Q: How does a small protein grip a surface where greasy side chains lie beside charged ones? The target is an HTH cro/C1-type domain-containing protein from Verrucomicrobiota, and the binder is an 80-residue minibinder.

Target: MNPEAFKTFIIKKKGFIPEPQTLGEHLRNRRLVLGLRQEDVAEQFGTLREVYERWERDEREPVVSEWPGILSFLGYYPAPEKSVADLVLKARRCQGADQKRLANSIGVIHQQLRRWEHGSEIPDQNAMHCLVRMARLPGACP

Starting binder: MSRLPGFSRAESEFLEEVFEILAETPPEERDEVIEDIASGLLDEYKKPGSKVRSPSAHSTNLERLLKVFRRLFVEFLREQ

A: It has to cover nonpolar groups without leaving charges stranded away from water. Every structure and binding effect here is computed, not measured. The binder starts with helix 4 across the target's F6, F9 and L34, its opening loop along target K7 and V33, and its E11 paired with target R30.

Q: What's the binding verdict on F76K?

A: Unfavorable: weaker predicted binding. F76, in helix 4, rests against the target's A5, F6 and F9, and with lysine the model cannot place the binder reliably. A flexible, charged chain is probably a poor substitute for a ring in this nonpolar patch.

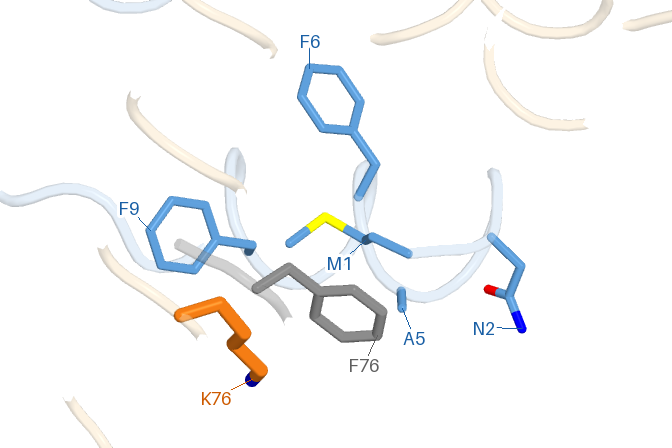
F76K near target A5, F6 and F9, with the old side chain gray, the new one orange and target residues blue. These views use one predicted model apiece and draw its polar contacts as dashes; a bond that most other predictions lack is treated as absent in the text.

Q: Is the mutant with L4N, P55L and E75Q a stronger binder than the working design?

A: No, it is predicted to be weaker, with an uncertain pose. Loop residue L4 lies against target K7, loop residue P55 grazes target C141, and E75 in helix 4 meets target F9. Asparagine may offer too little greasy surface, but no swap is isolated.

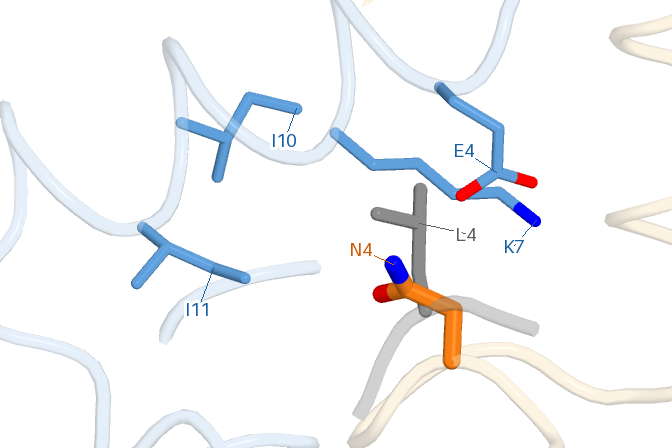
L4N near target K7, I10 and I11.

Q: Would S2K, P55Q and F76A count as affinity-maturing?

A: No, predicted affinity erodes, and no dependable pose emerges. S2, in the opening loop, hydrogen-bonds to target K7, so lysine there could bring like charges together. Alanine removes the ring that covers target A5, F6 and F9. Either could matter more than changing the peripheral P55.

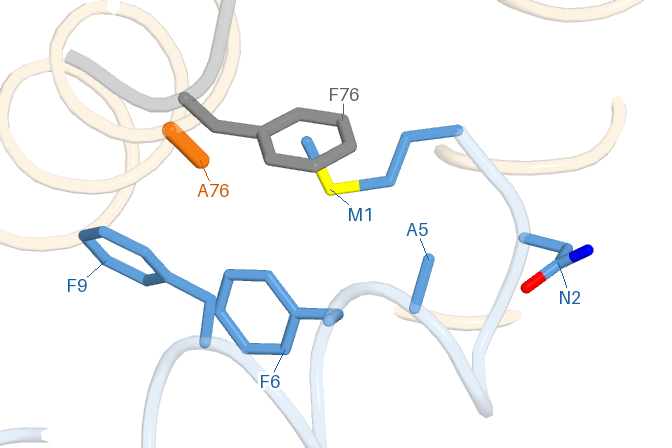
F76A near target A5, F6 and F9.

Q: What's the verdict on R3K, N61P and F69L?

A: Weaker binding is expected, and the placement is unclear. Loop residue R3 only brushes target Y76, as N61 does target L34 and S72, while F69 sits against target F6. Proline at 61 might disturb helix 4, and leucine shrinks position 69, though their effects cannot be separated.

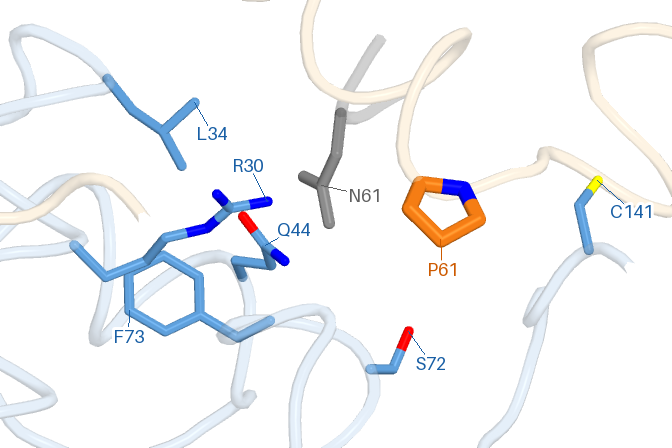
N61P near target L34 and S72, with the mutant laid onto the earlier pose.

Q: Do R3Y and F7Q make a stronger binder?

A: No, a far weaker one in the prediction, without a settled pose. R3 hardly meets the target, whereas loop residue F7 leans on target V33. Trading that ring for a polar amide is a plausible cause, although the new tyrosine may contribute.

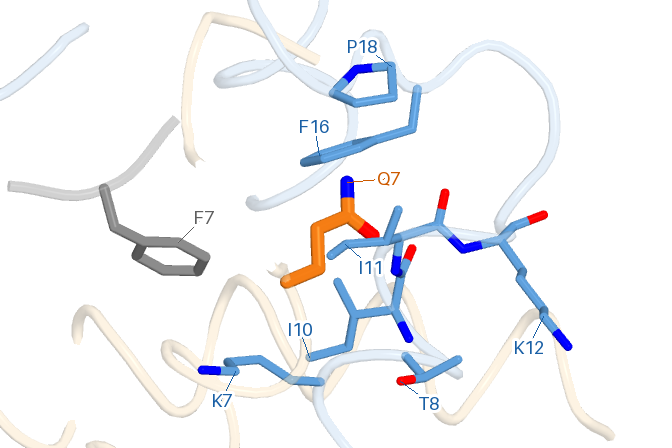
F7Q near target K7, I10 and F16, with the mutant laid onto the earlier pose.

Q: Would E75F with E79R mature affinity?

A: No, predicted affinity stays about flat. Both helix 4 glutamates touch target F9, and neither replacement keeps a steady contact. The pose shifts: binder F7 gains target F6 and I10, and L22 gains target M1, while S2 and L4 leave target K7 and A23 leaves target M1. Gains may offset losses. The starting binder remains the working design.

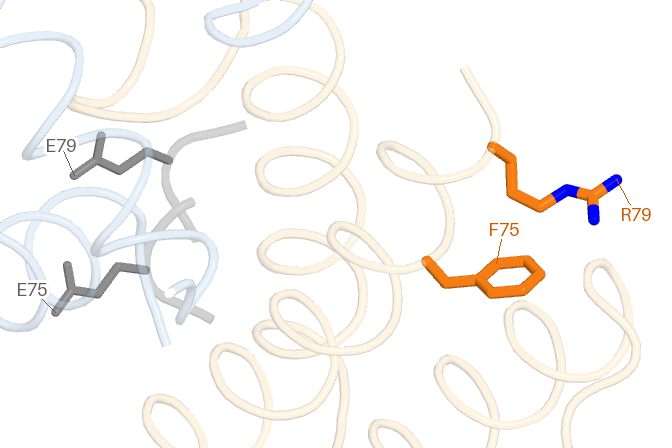
E75F and E79R, with the old binder laid onto the new pose and no target residue close enough to draw.

Q: How does binding fare with A10I, N61E and L77Q?

A: Favorably: it is predicted to strengthen, and this becomes the working design. Position 10, in helix 1, has no steady target contact before or after. In helix 4, position 61 gives up its light touch on target L34 and S72, and position 77 loosens on target M1. Binder P5 newly meets target I10, but the contacts explain little of the gain.

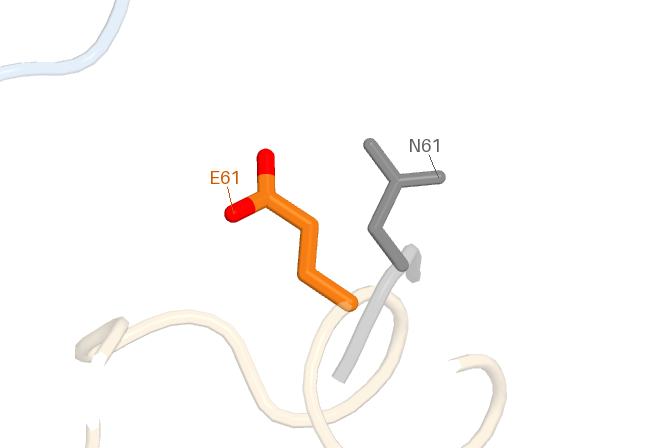
N61E, with the old binder laid onto the new pose and no target residue close enough to draw.

Q: Is F73Y stronger than that working design?

A: No, it is modelled as weaker. Both rings at this helix 4 position lie against target M1, so that contact does not explain it. The added hydroxyl may be costly to bury beside a methionine.

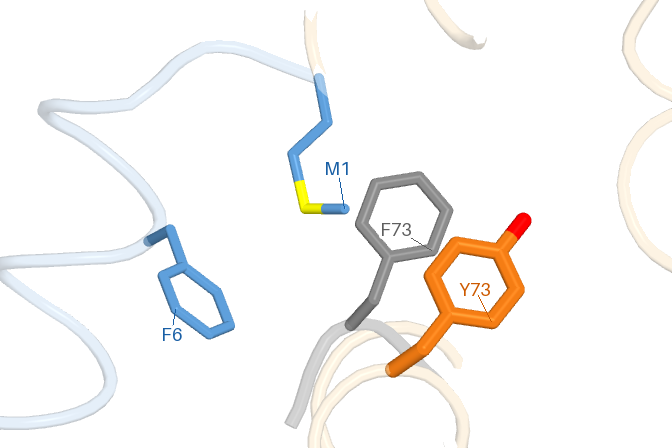
F73Y near target M1 and F6.

Q: Is R71A an affinity-maturing swap?

A: No, computed affinity erodes sharply. R71, in helix 4, hydrogen-bonds to the backbone of target L34. Alanine has neither the reach nor a side-chain donor, and the pose becomes uncertain. That bond probably helps hold the helix in place.

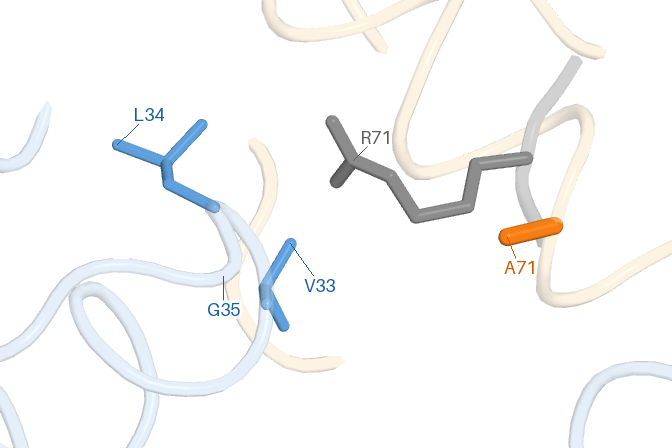
R71A near target V33, L34 and G35.

Q: What's the verdict on E11Q, F76I and E79D?

A: Much weaker predicted binding, with no trustworthy pose. Glutamine removes the charge that E11, in helix 1, pairs with target R30. Isoleucine replaces the ring on target A5, F6 and F9, and aspartate shortens a side chain touching target F9. Any of these could contribute.

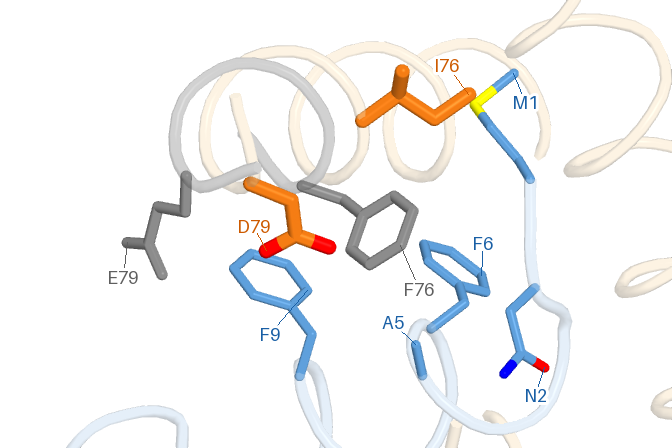
F76I and E79D near target A5, F6 and F9, with the mutant laid onto the earlier pose.

Q: Is L4E stronger than the working design?

A: No, it is predicted to be far weaker, and the binder has no clear placement. L4 lies against target K7, so glutamate might seem a natural partner. But much of a lysine is hydrocarbon, and the loop probably benefits from nonpolar contact here more than from an opposite charge.

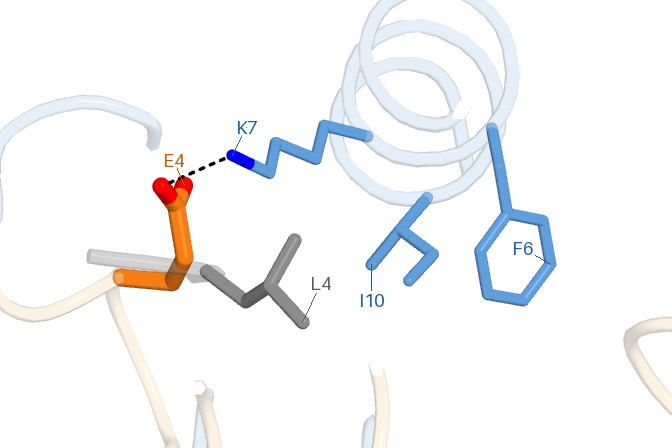
L4E near target F6, K7 and I10.

Q: Would E44K mature affinity?

A: Yes, predicted affinity rises, and the swap is kept. Neither residue at this helix 3 position steadily touches the target. Elsewhere, binder F7 gains target F6 and I10, while P5 loses target I10, and F19 and A23 lose target M1. Binder R64 also comes near the like charge of target R30. The benefit seems indirect, and these mixed changes do not establish its cause.

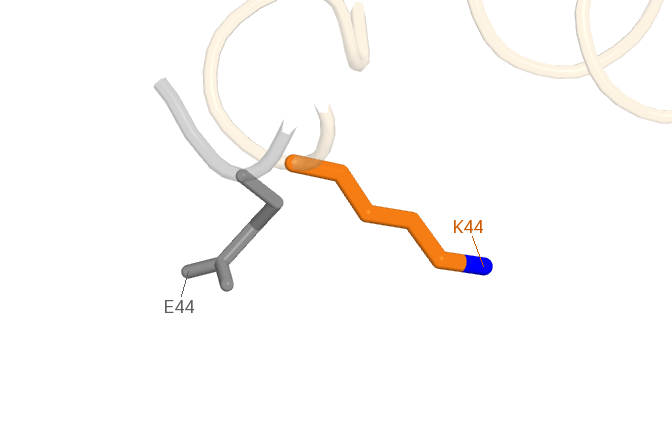
E44K, with the old binder laid onto the new pose and no target residue close enough to draw.

Q: What's the verdict on L22F with E61T?

A: Much stronger predicted binding, so both join the working design. Position 22, in helix 1, now meets target M1 with a ring, and the binder's own R30, in helix 2, reaches that methionine too. Glutamate at 61 was by now grazing target G75, and threonine lightly touches target R30, S72 and G75. Aromatic rings suit methionine's polarizable sulfur, which may help, but the swaps share the credit.

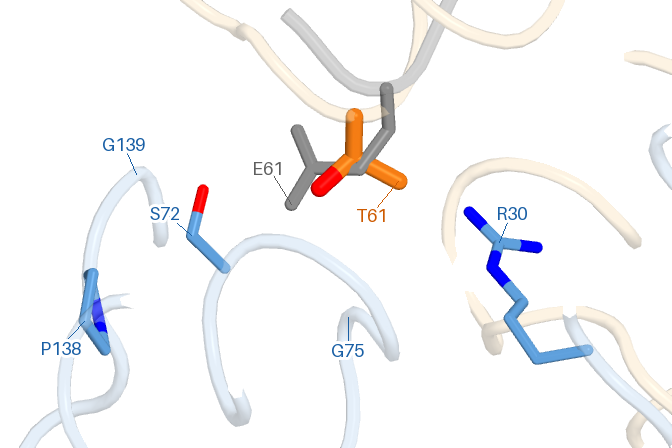
E61T near target R30, S72 and G75.

Q: Do E11A, F19Y and E79D give a stronger binder?

A: No, the prediction is far weaker, with the pose unresolved. Alanine cannot form the salt bridge to target R30. F19, in helix 1, lies against target N2, P3 and F6, where a hydroxyl may fit poorly. Position 79 again shortens beside target F9, so the cause remains ambiguous.

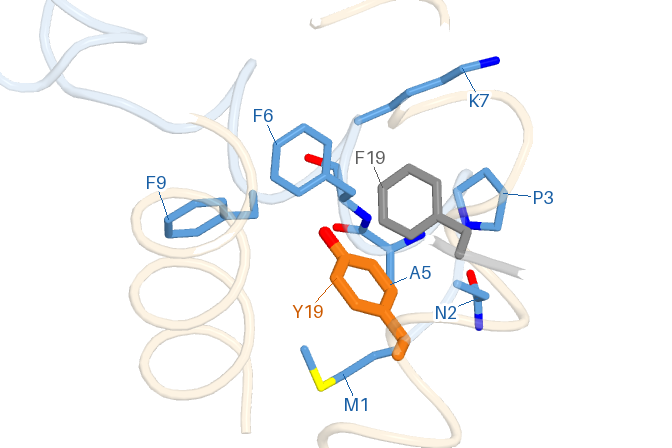
F19Y near target N2, P3 and F6, with the mutant laid onto the earlier pose.

Q: Would F22Y count as affinity-maturing?

A: No, modelled affinity falls steeply. Tyrosine loses the steady contact with target M1, and the pose shifts. Binder E16 gains a salt bridge with target K7, F19 reaches target M1, and F69 reaches target F6. However, L4 and F7 leave target F6, and F7 also leaves target I10. Since leucine and phenylalanine both contact the methionine, the hydroxyl's polarity or extra length is the likely problem.

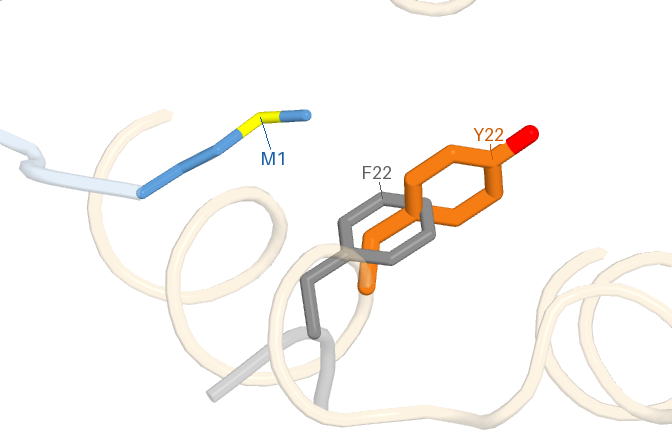
F22Y near target M1.

Q: What's the verdict on L4R, R64K and L72V?

A: Far weaker binding is predicted, and the pose is in doubt. L4 now rests on target F6, where arginine would introduce a charge. In helix 4, R64 lies against target L34 and F73, and lysine keeps its positive charge near target R30. Valine shortens L72, which spans target F6 and F9. Poorer nonpolar packing is plausible, with no single swap to blame.

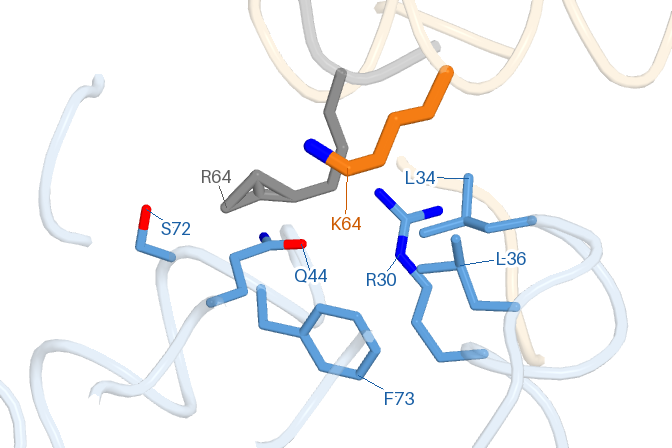
R64K near target R30, L34 and F73.

Q: Is the mutant with P5V, L15K and L72A stronger than the working design?

A: No, it is computed to be much weaker and has no reliable placement. P5 nestles against target K7, I11 and F16, and its ring may also shape the loop. Lysine adds charge where L15, in helix 1, skims target F6. Alanine removes most of the side chain covering target F6 and F9. All could play a part.

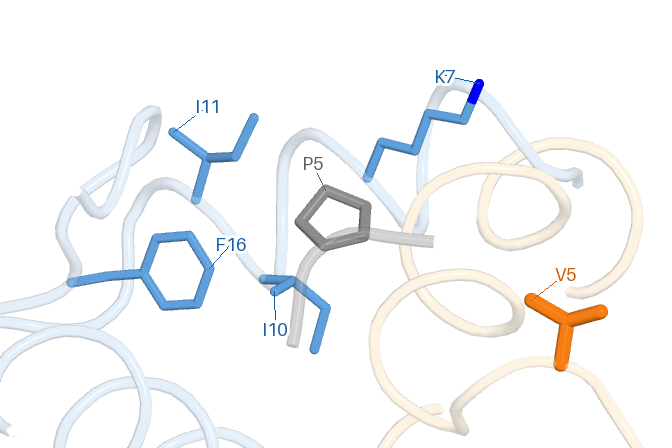
P5V near target K7, I11 and F16, with the mutant laid onto the earlier pose.

Q: Which design is best overall?

A: The one carrying A10I, L22F, E44K, N61T and L77Q relative to the start. It is predicted to bind far more strongly, with a confidently modelled interface.

Final binder: MSRLPGFSRIESEFLEEVFEIFAETPPEERDEVIEDIASGLLDKYKKPGSKVRSPSAHSTTLERLLKVFRRLFVEFQREQ

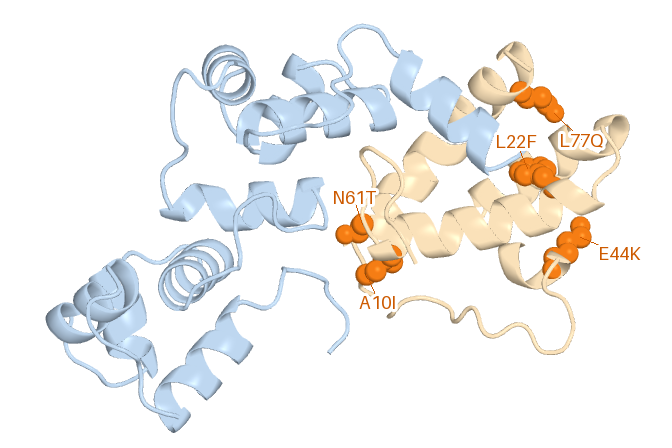
The final complex, with the target pale blue, the binder pale orange and side chains that differ from the start as orange spheres.

Q: What does this target want from a binder?

A: The predictions favor nonpolar cover for its M1, F6 and F9, supplied by binder F19, F22, L72, F73 and F76. They also favor a greasy opening loop, with L4, P5 and F7 against target F6, I10, I11, F16 and V33. Single swaps support positions 4, 22, 73 and 76 most directly.

Among polar contacts, they favor binder R71 reaching the backbone of target L34. Binder E11 pairs with target R30 and G6 bonds to it through the backbone, though neither is tested alone. The glutamates at 75 and 79 appear more replaceable, and lysine is preferred to glutamate at 44, away from the interface.

The predictions argue against glutamate at 4, lysine at 76, alanine at 71, and tyrosine at 22 or 73, where even an added hydroxyl lowers the expected affinity.